How do you cover a greasy patch of protein that has charges around its rim? That is the problem posed by this site on the molybdopterin synthase sulfur carrier subunit from a Chloroflexota bacterium. Leucines and isoleucines from helices and a strand lie close to acidic side chains, and the strand offers backbone groups for hydrogen bonding. Our binder is a nanobody of 120 residues.

Target sequence: MFSVKIIFFSILREKLNLREIFIECEKNTTLIQAIEILQKQIDIADYDLKSCMFAVNQKYVENSYILNENDEIAVIPPVSGGSNIIE

Starting nanobody: QLQLVESGGGLVQAGGSLRLSCTASGRSVIMGWFRQGPGKEREFVARINVFNGSTYYADSVKGRFTISRDNAKNTLYLQMNSLKSEDTAVYYCAATRSLSVSPNVRWDSWGKGTRVTVSS

The predicted pose of the binder on its target:
Amino acid sequence: MFSVKIIFFSILREKLNLREIFIECEKNTTLIQAIEILQKQIDIADYDLKSCMFAVNQKYVENSYILNENDEIAVIPPVSGGSNIIE
Amino acid sequence: QLQLVESGGGLVQAGGSLRLSCTASGRSVIMGWFRQGPGKEREFVARINVFNGSTYYADSVKGRFTISRDNAKNTLYLQMNSLKSEDTAVYYCAATRSLSVSPNVRWDSWGKGTRVTVSS
Repeated sequence: MFSVKIIFFSILREKLNLREIFIECEKNTTLIQAIEILQKQIDIADYDLKSCMFAVNQKYVENSYILNENDEIAVIPPVSGGSNIIE
Repeated sequence: QLQLVESGGGLVQAGGSLRLSCTASGRSVIMGWFRQGPGKEREFVARINVFNGSTYYADSVKGRFTISRDNAKNTLYLQMNSLKSEDTAVYYCAATRSLSVSPNVRWDSWGKGTRVTVSS
């Protein structure tokens, strides 16, 4: 088991009243698998996390990205006035 | 870390009821109750997911204890009914900002506890 950090931005940070949480992952957990755990356990009113963009350690990645210990995942809403992470 | 303050402990007769409260300084994703009886290791009692409301109870308290939360007040409750002498313990509030694929929760914040004594 290892831990990754989820960082919320924009409307998500406001709706959750949380800047960040952690997900305990098993070896070979992918980004999309972690997002599914998040979606199941944080039932935020009418919001589909799969519509968000994701950056790991400030770089956009594919959903199949395999998470590593201490990865920081930014969840970036596309529609609610949020902005993409700018490199 | 969250600051967690328990209250509502006291002396109660067997068969009686008591409600514990825990006020948190901020928001978490899971909150729960543990207890430690005389000469025993601390044991899990109940937990609740702050967002979806799902609950889980230790077998020893199922049907007698109810965990709940007041989101507006950041307050966790434990309603304890049909109390037995075996329920005598210091009860601790716990919280975490971690989710897991595993059923095991890693608790990262703890209260100082409130004492419950069940007399025969």

All structures and binding outcomes here are computer predictions rather than measurements. Residues are numbered sequentially along each chain, without an antibody numbering scheme.

In the starting model, binder Arg97 and Leu99 form backbone hydrogen bonds with the target strand that runs from Glu20 to Glu24, while binder Phe51 rests against the target's Leu16, Leu18 and Ile42. Each variant makes one mutation in the best nanobody so far, which we call the working design.

## Variant 1: Ser98Asp

Is binding to the target enhanced by Ser98Asp?

Prediction: No, it is diminished.

Binder Ser98 only grazes the target's Phe22 and Glu24. With aspartate there, the model finds no reliable placement for the nanobody. A negative charge so near Glu24 is a plausible cause, and serine stays.

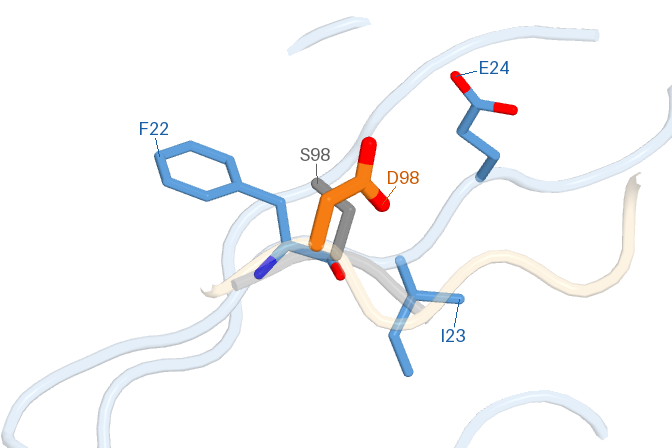
Ser98Asp, with the old side chain in gray, the new one in orange and target residues Phe22, Ile23 and Glu24 in blue. Throughout, dashed lines are the polar contacts of just the one model drawn; the text follows the consensus of the predictions, so the two can differ.

## Variant 2: Arg27Phe

True or false: Arg27Phe changes binding very little.

Prediction: False; binding deteriorates.

Binder Arg27 donates a hydrogen bond to the backbone of target Leu16, which a phenylalanine side chain cannot do. That may explain the drop, though the new complex is too uncertain to inspect. The mutation is set aside.

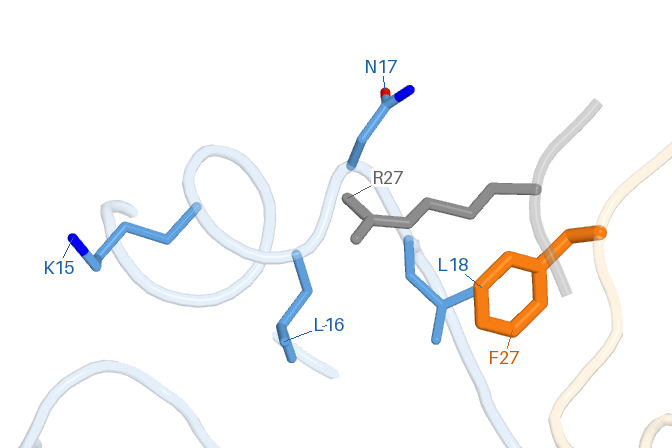
Arg27Phe beside target Lys15, Leu16, Asn17 and Leu18.

## Variant 3: Arg97Gly

How does Arg97Gly affect recognition of the target?

Prediction: Recognition suffers.

Binder Arg97 forms a salt bridge with target Glu20 and a backbone hydrogen bond with target Phe22. The glycine variant gives no dependable structure. Removing the side chain gives up the bridge and probably makes the loop floppier, so the working design is unchanged.

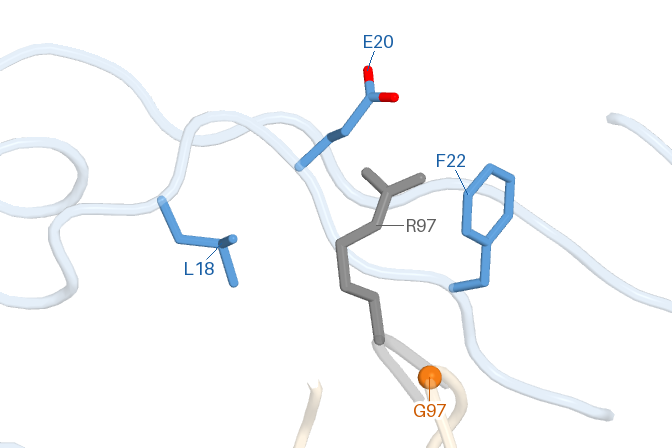
Arg97Gly with target Leu18, Glu20 and Phe22.

## Variant 4: Phe51Trp

Is the Phe51Trp variant a stronger or weaker binder than the working design?

Prediction: Weaker.

Binder Phe51 nestles among the target's Leu16, Leu18 and Ile42. Tryptophan is also aromatic, but its double ring may be too large for the space. The model cannot place this variant with confidence, and phenylalanine stays.

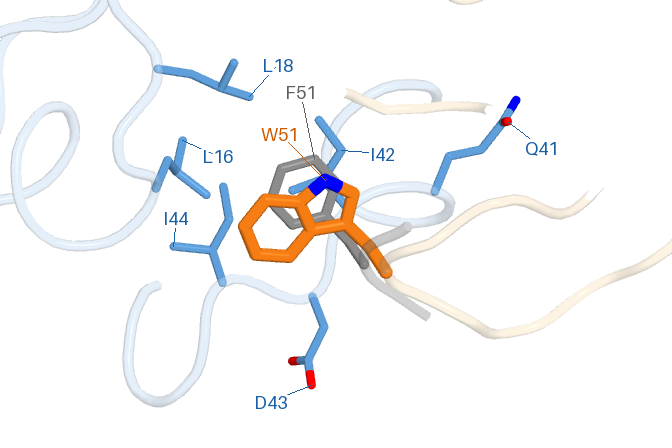
Phe51Trp among target residues including Leu16, Leu18 and Ile42.

## Variant 5: Arg97Leu

Would the Arg97Leu variant lose its grip on the target?

Prediction: No, its grip would tighten.

The salt bridge to target Glu20 disappears, but leucine keeps the backbone hydrogen bond to target Phe22 and also leans against that residue. Exposed salt bridges often contribute little because water competes for both partners, so nonpolar contact may be the better bargain. Arg97Leu joins the working design.

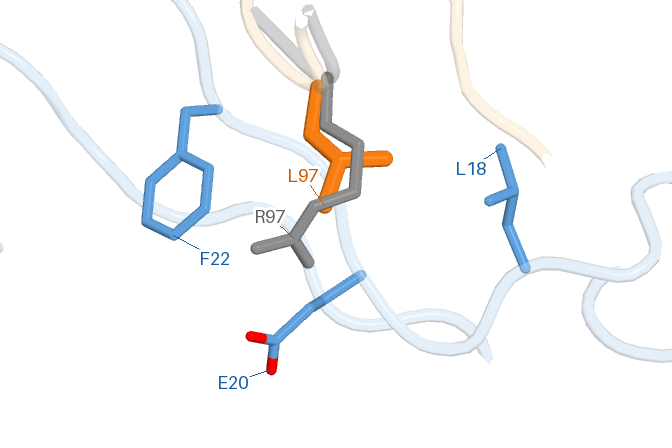
Arg97Leu with target Leu18, Glu20 and Phe22.

## Variant 6: Leu99Ile

Does Leu99Ile enhance binding?

Prediction: No, binding is essentially unaltered.

Both isomers hydrogen bond through their backbone to target Phe22 and Glu24, and both touch target Ile21, Leu38 and Gln41. Isoleucine trades contact with the target's Ile42 for its Ile23 and Ile37. The exchange looks even, and leucine is retained.

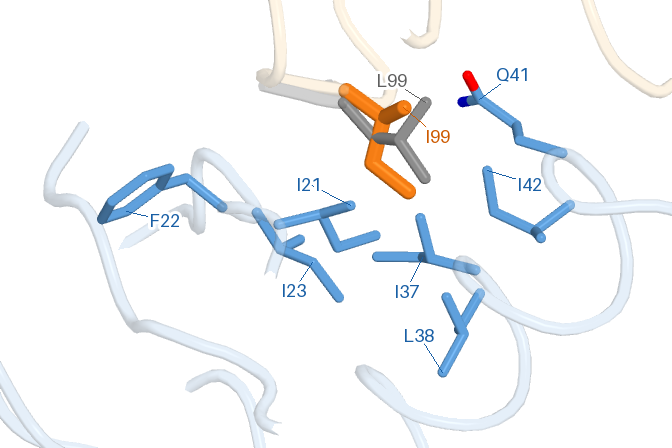
Leu99Ile surrounded by target Ile21, Phe22, Ile23, Ile37, Leu38, Gln41 and Ile42.

## Variant 7: Val29Tyr

True or false: Val29Tyr makes little difference to binding.

Prediction: False; binding deteriorates sharply.

The binder's compact Val29 sits against target Ile21. Tyrosine brings a large ring and a polar hydroxyl, and no convincing complex emerges. Crowding is a reasonable guess. Valine stays.

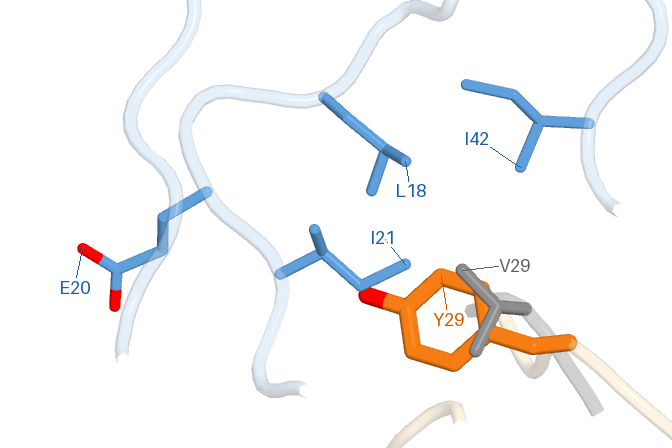
Val29Tyr near target Leu18, Glu20, Ile21 and Ile42.

## Variant 8: Arg27Phe with Leu97

With Leu97 now in the binder, what does Arg27Phe do to recognition?

Prediction: Recognition suffers badly.

In this working design, Arg27 lies along target Leu18 as well as bonding to the backbone of target Leu16. Phenylalanine again leaves the binding geometry unresolved and is rejected. Its poor showing in both backgrounds suggests that a nonpolar ring cannot replace arginine's reach and hydrogen bond.

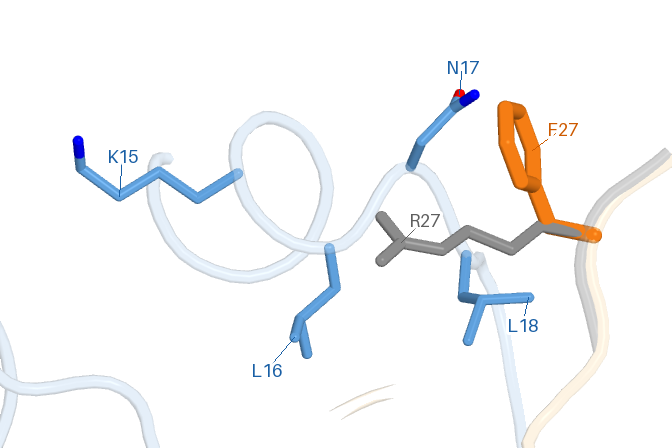
Arg27Phe next to the target stretch from Lys15 to Leu18.

## Variant 9: Ser98Tyr

Does Ser98Tyr make a stronger or weaker binder than the working design?

Prediction: Much stronger.

Where serine hardly reached the target, tyrosine lays its ring against target Phe22. The neighbours adjust too: binder Arg106 gains close contact with target Glu24 as binder Ser100 loses it, and binder Leu99 draws away from target Leu38. The added aromatic contact probably outweighs those losses. Ser98Tyr is carried forward.

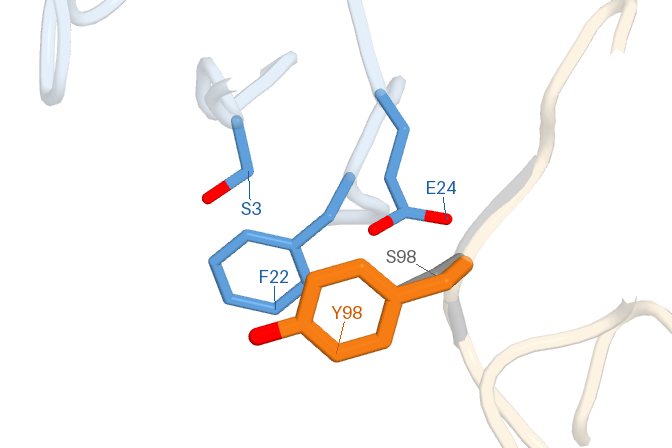
Ser98Tyr with target Ser3, Phe22 and Glu24.

## Variant 10: Arg106Gln

If the Arg106Gln variant were made, would it lose grip?

Prediction: Yes, its grip would loosen greatly.

Binder Arg106 both presses against target Glu24 and forms a salt bridge with it. The shorter, neutral glutamine scarcely reaches that residue. Binder Ser100 picks up contact and a hydrogen bond with Glu24, apparently too little to compensate. Arginine stays.

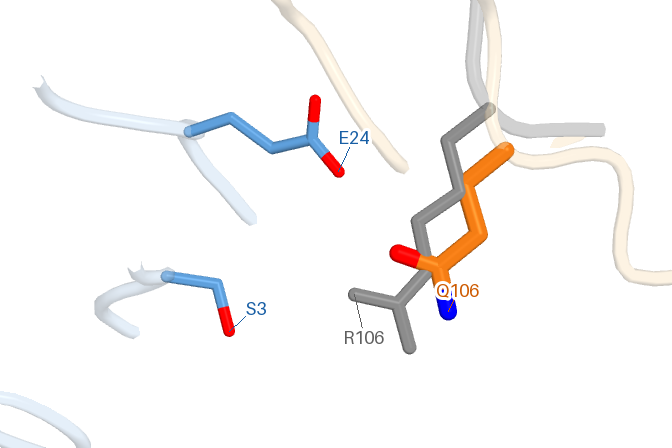
Arg106Gln near target Ser3 and Glu24.

## Variant 11: Asn52Ser

Is binding enhanced by Asn52Ser?

Prediction: No, it stays about the same.

Binder Asn52 merely brushes the target's Lys40, Gln41 and Asp43, and serine brushes the last two. Neither side chain seems to contribute much here, and the working design keeps asparagine.

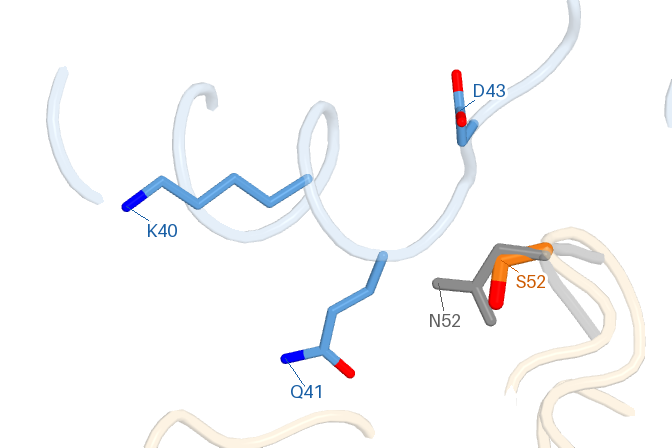
Asn52Ser beside target Lys40, Gln41 and Asp43.

## Variant 12: Val101Ala

True or false: compared with the working design, Val101Ala changes binding very little.

Prediction: False; binding improves.

Alanine touches Ile37 on the target helix, as valine did, and binder Leu99 gains contact with target Ile23. The smaller side chain may let the loop settle more snugly. Val101Ala joins Arg97Leu and Ser98Tyr in the working design.

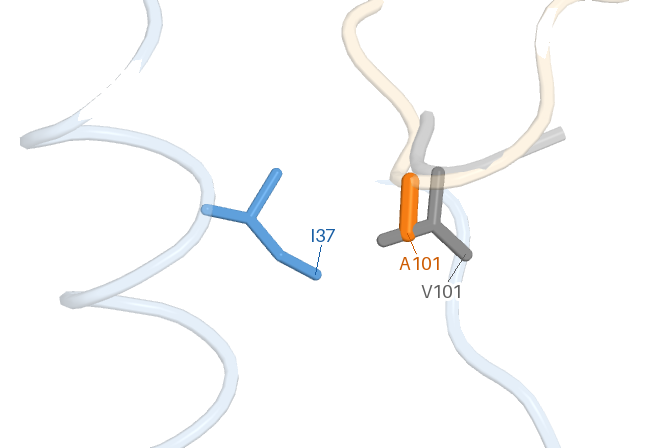
Val101Ala against target Ile37.

## Variant 13: Leu97Gln

What is the effect of Leu97Gln on how well the binder recognises its target?

Prediction: Recognition suffers severely.

By now, the side chain of binder Leu97 rests on target Ile21. Glutamine preserves the backbone hydrogen bond to target Phe22 but loses that nonpolar contact, which suggests that the backbone bond is only part of this position's job. Leucine stays.

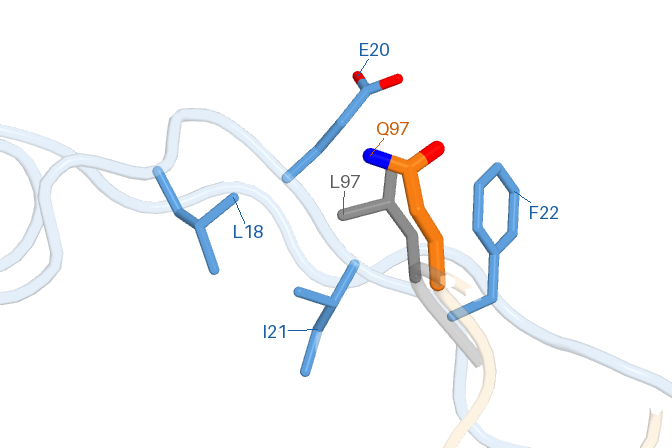
Leu97Gln with target Leu18, Glu20, Ile21 and Phe22.

## Variant 14: Phe51Tyr

Is the Phe51Tyr variant stronger or weaker than the working design?

Prediction: Neither; it is about on par.

The ring still meets target Leu16, Leu18 and Ile42, and tyrosine adds a hydrogen bond to the Leu16 backbone. Binder Asn52 also bonds to the backbone of target Lys40, while contact with Ile42 passes from binder Leu99 to binder Val29. The new hydrogen bonds may only repay the cost of shedding water. Phenylalanine is retained.

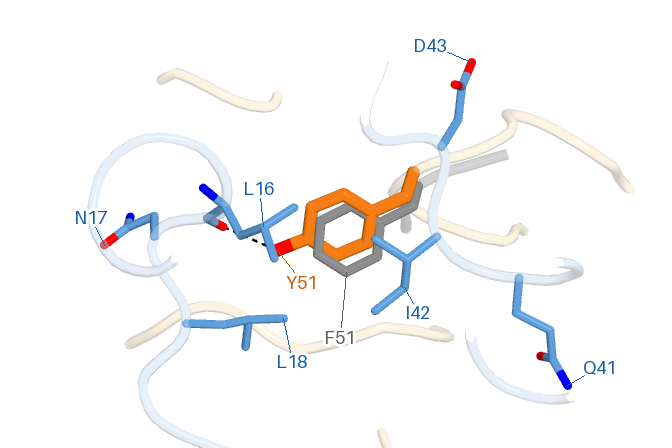
Phe51Tyr among target residues including Leu16, Leu18 and Ile42.

## Variant 15: Leu99Asp

Would Leu99Asp loosen the nanobody's grip?

Prediction: Yes, and by a wide margin.

Binder Leu99 tucks among target Ile21, Ile23, Gln41 and Ile42 while its backbone pairs with the strand. Aspartate yields no trustworthy complex, most likely because burying a charge in such oily surroundings is costly. The mutation is dropped.

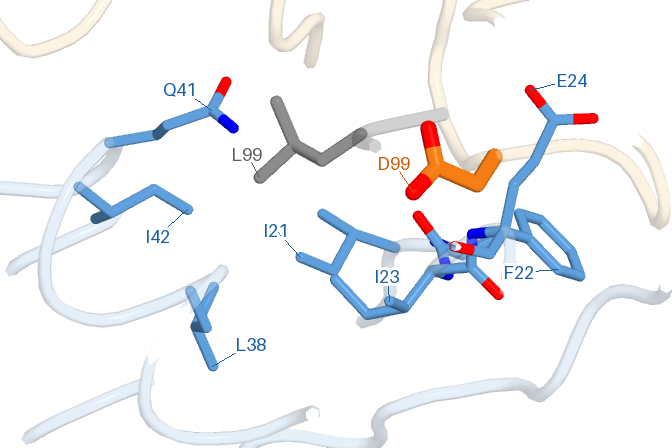
Leu99Asp laid onto the earlier design's pose, with target residues including Ile21, Ile23, Gln41 and Ile42.

## Variant 16: Val29Trp

Does Val29Trp enhance binding to the target?

Prediction: No, binding is greatly diminished.

Binder Val29 now makes only glancing contact with target Leu18, Ile21 and Ile42, but light contact need not mean spare room. Tryptophan, like tyrosine, leaves the model without a credible arrangement, hinting that big rings do not fit. Valine remains.

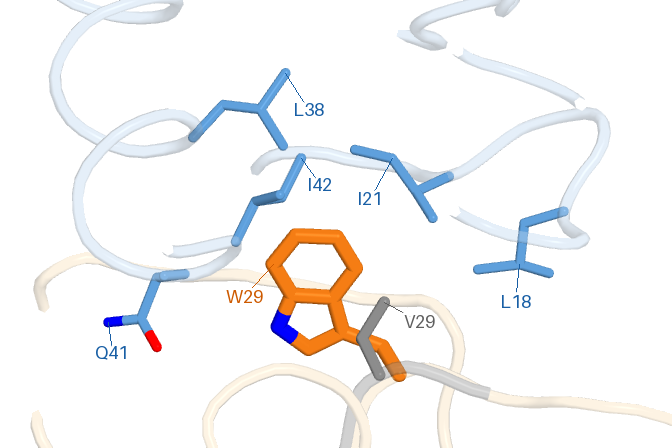
Val29Trp near target Leu18, Ile21, Leu38, Gln41 and Ile42.

## Variant 17: Leu97Ser

True or false: Leu97Ser leaves binding much as it is.

Prediction: False; binding deteriorates steeply.

Serine holds the backbone hydrogen bond to target Phe22 but gives up leucine's contact with target Ile21. As with glutamine, the missing hydrophobic surface is the likely cause. The working design keeps leucine.

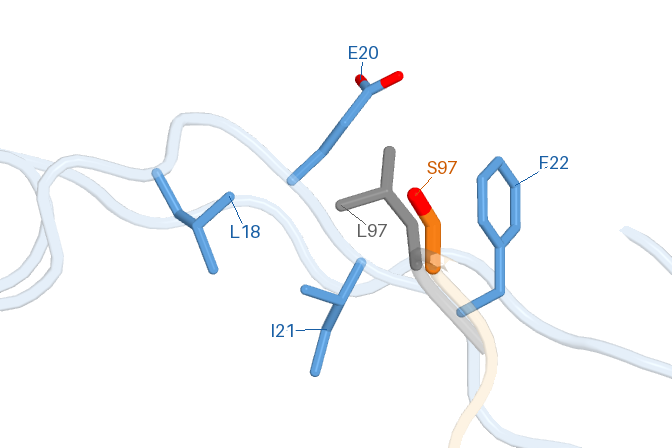
Leu97Ser beside target Leu18, Glu20, Ile21 and Phe22.

## Variant 18: Leu97Tyr

How does recognition respond to Leu97Tyr?

Prediction: Recognition suffers.

Tyrosine also keeps the backbone bond to target Phe22, but it leans on the target's Leu18 instead of Ile21. Retaining some nonpolar contact may be why it costs less than glutamine or serine. Leucine still stays.

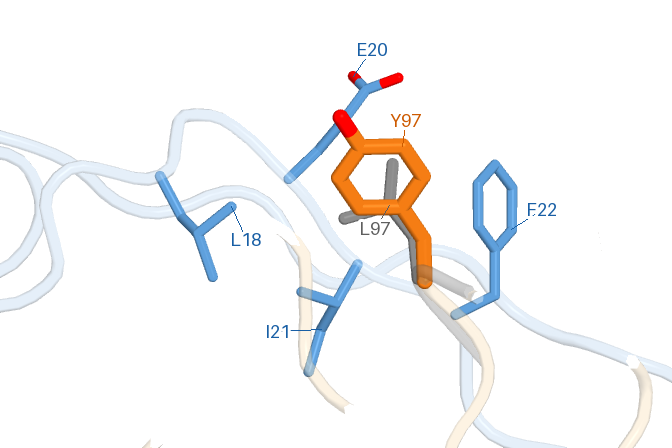
Leu97Tyr with target Leu18, Glu20, Ile21 and Phe22.

## Variant 19: Arg106Leu

Would the Arg106Leu variant lose grip on the target?

Prediction: Yes, its grip would loosen.

In the current model, binder Arg106 lies against target Glu24 without a salt bridge. Leucine does the same, so the contacts do not explain the drop. Losing a positive charge near the glutamate might, and would also fit the glutamine result. Arginine is kept.

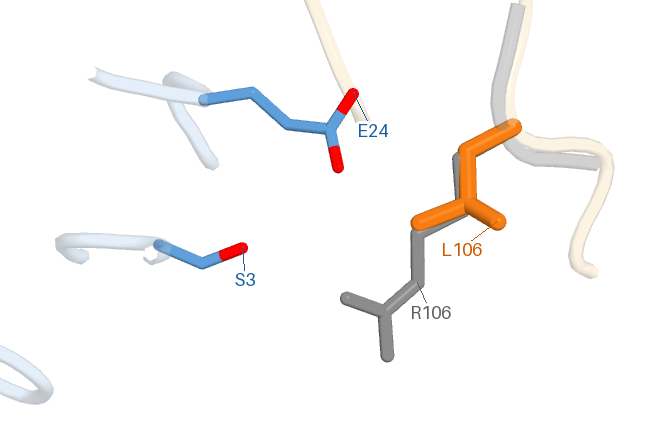
Arg106Leu near target Ser3 and Glu24.

## What this target wants

The best design overall carries Arg97Leu, Ser98Tyr and Val101Ala. It is predicted to bind far better than the starting nanobody, and its interface is modelled with confidence.

Final sequence: QLQLVESGGGLVQAGGSLRLSCTASGRSVIMGWFRQGPGKEREFVARINVFNGSTYYADSVKGRFTISRDNAKNTLYLQMNSLKSEDTAVYYCAATLYLSASPNVRWDSWGKGTRVTVSS

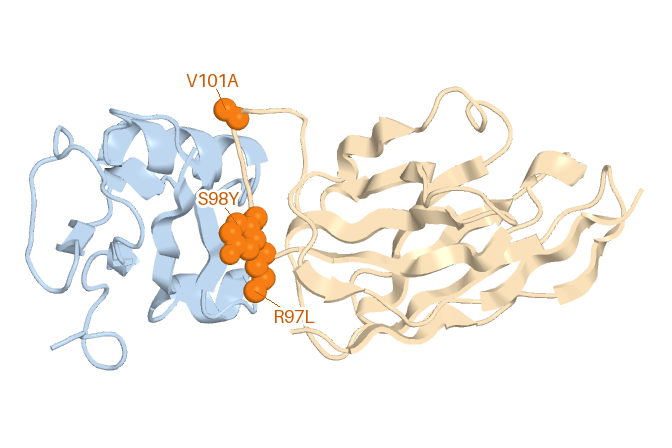
The whole final complex, with the target in pale blue, the binder in pale orange and the side chains that differ from the start as orange spheres.

The predictions favor a binder loop that pairs its backbone with the target strand and covers the adjacent hydrophobic surface. Binder positions 97 to 99 carry much of this interface. Leucine suits 97, where it reaches target Ile21, better than arginine, glycine, glutamine, serine or tyrosine. Tyrosine at 98, against target Phe22, gives the largest predicted gain. Position 99 wants a branched hydrophobic side chain, either leucine or isoleucine, and at nearby 101 alanine is favored over valine.

Around that loop, the models prefer phenylalanine or tyrosine at binder position 51 and a compact valine at 29. They also favor keeping binder Arg27 by the backbone of target Leu16, and binder Arg106 by target Glu24. Binder position 52 takes asparagine or serine about equally well.

The changes to avoid in the binder, by these predictions, are aspartate at 98 or 99, glycine or polar side chains at 97, large rings at 29, tryptophan at 51, and the loss of arginine at 27 or 106.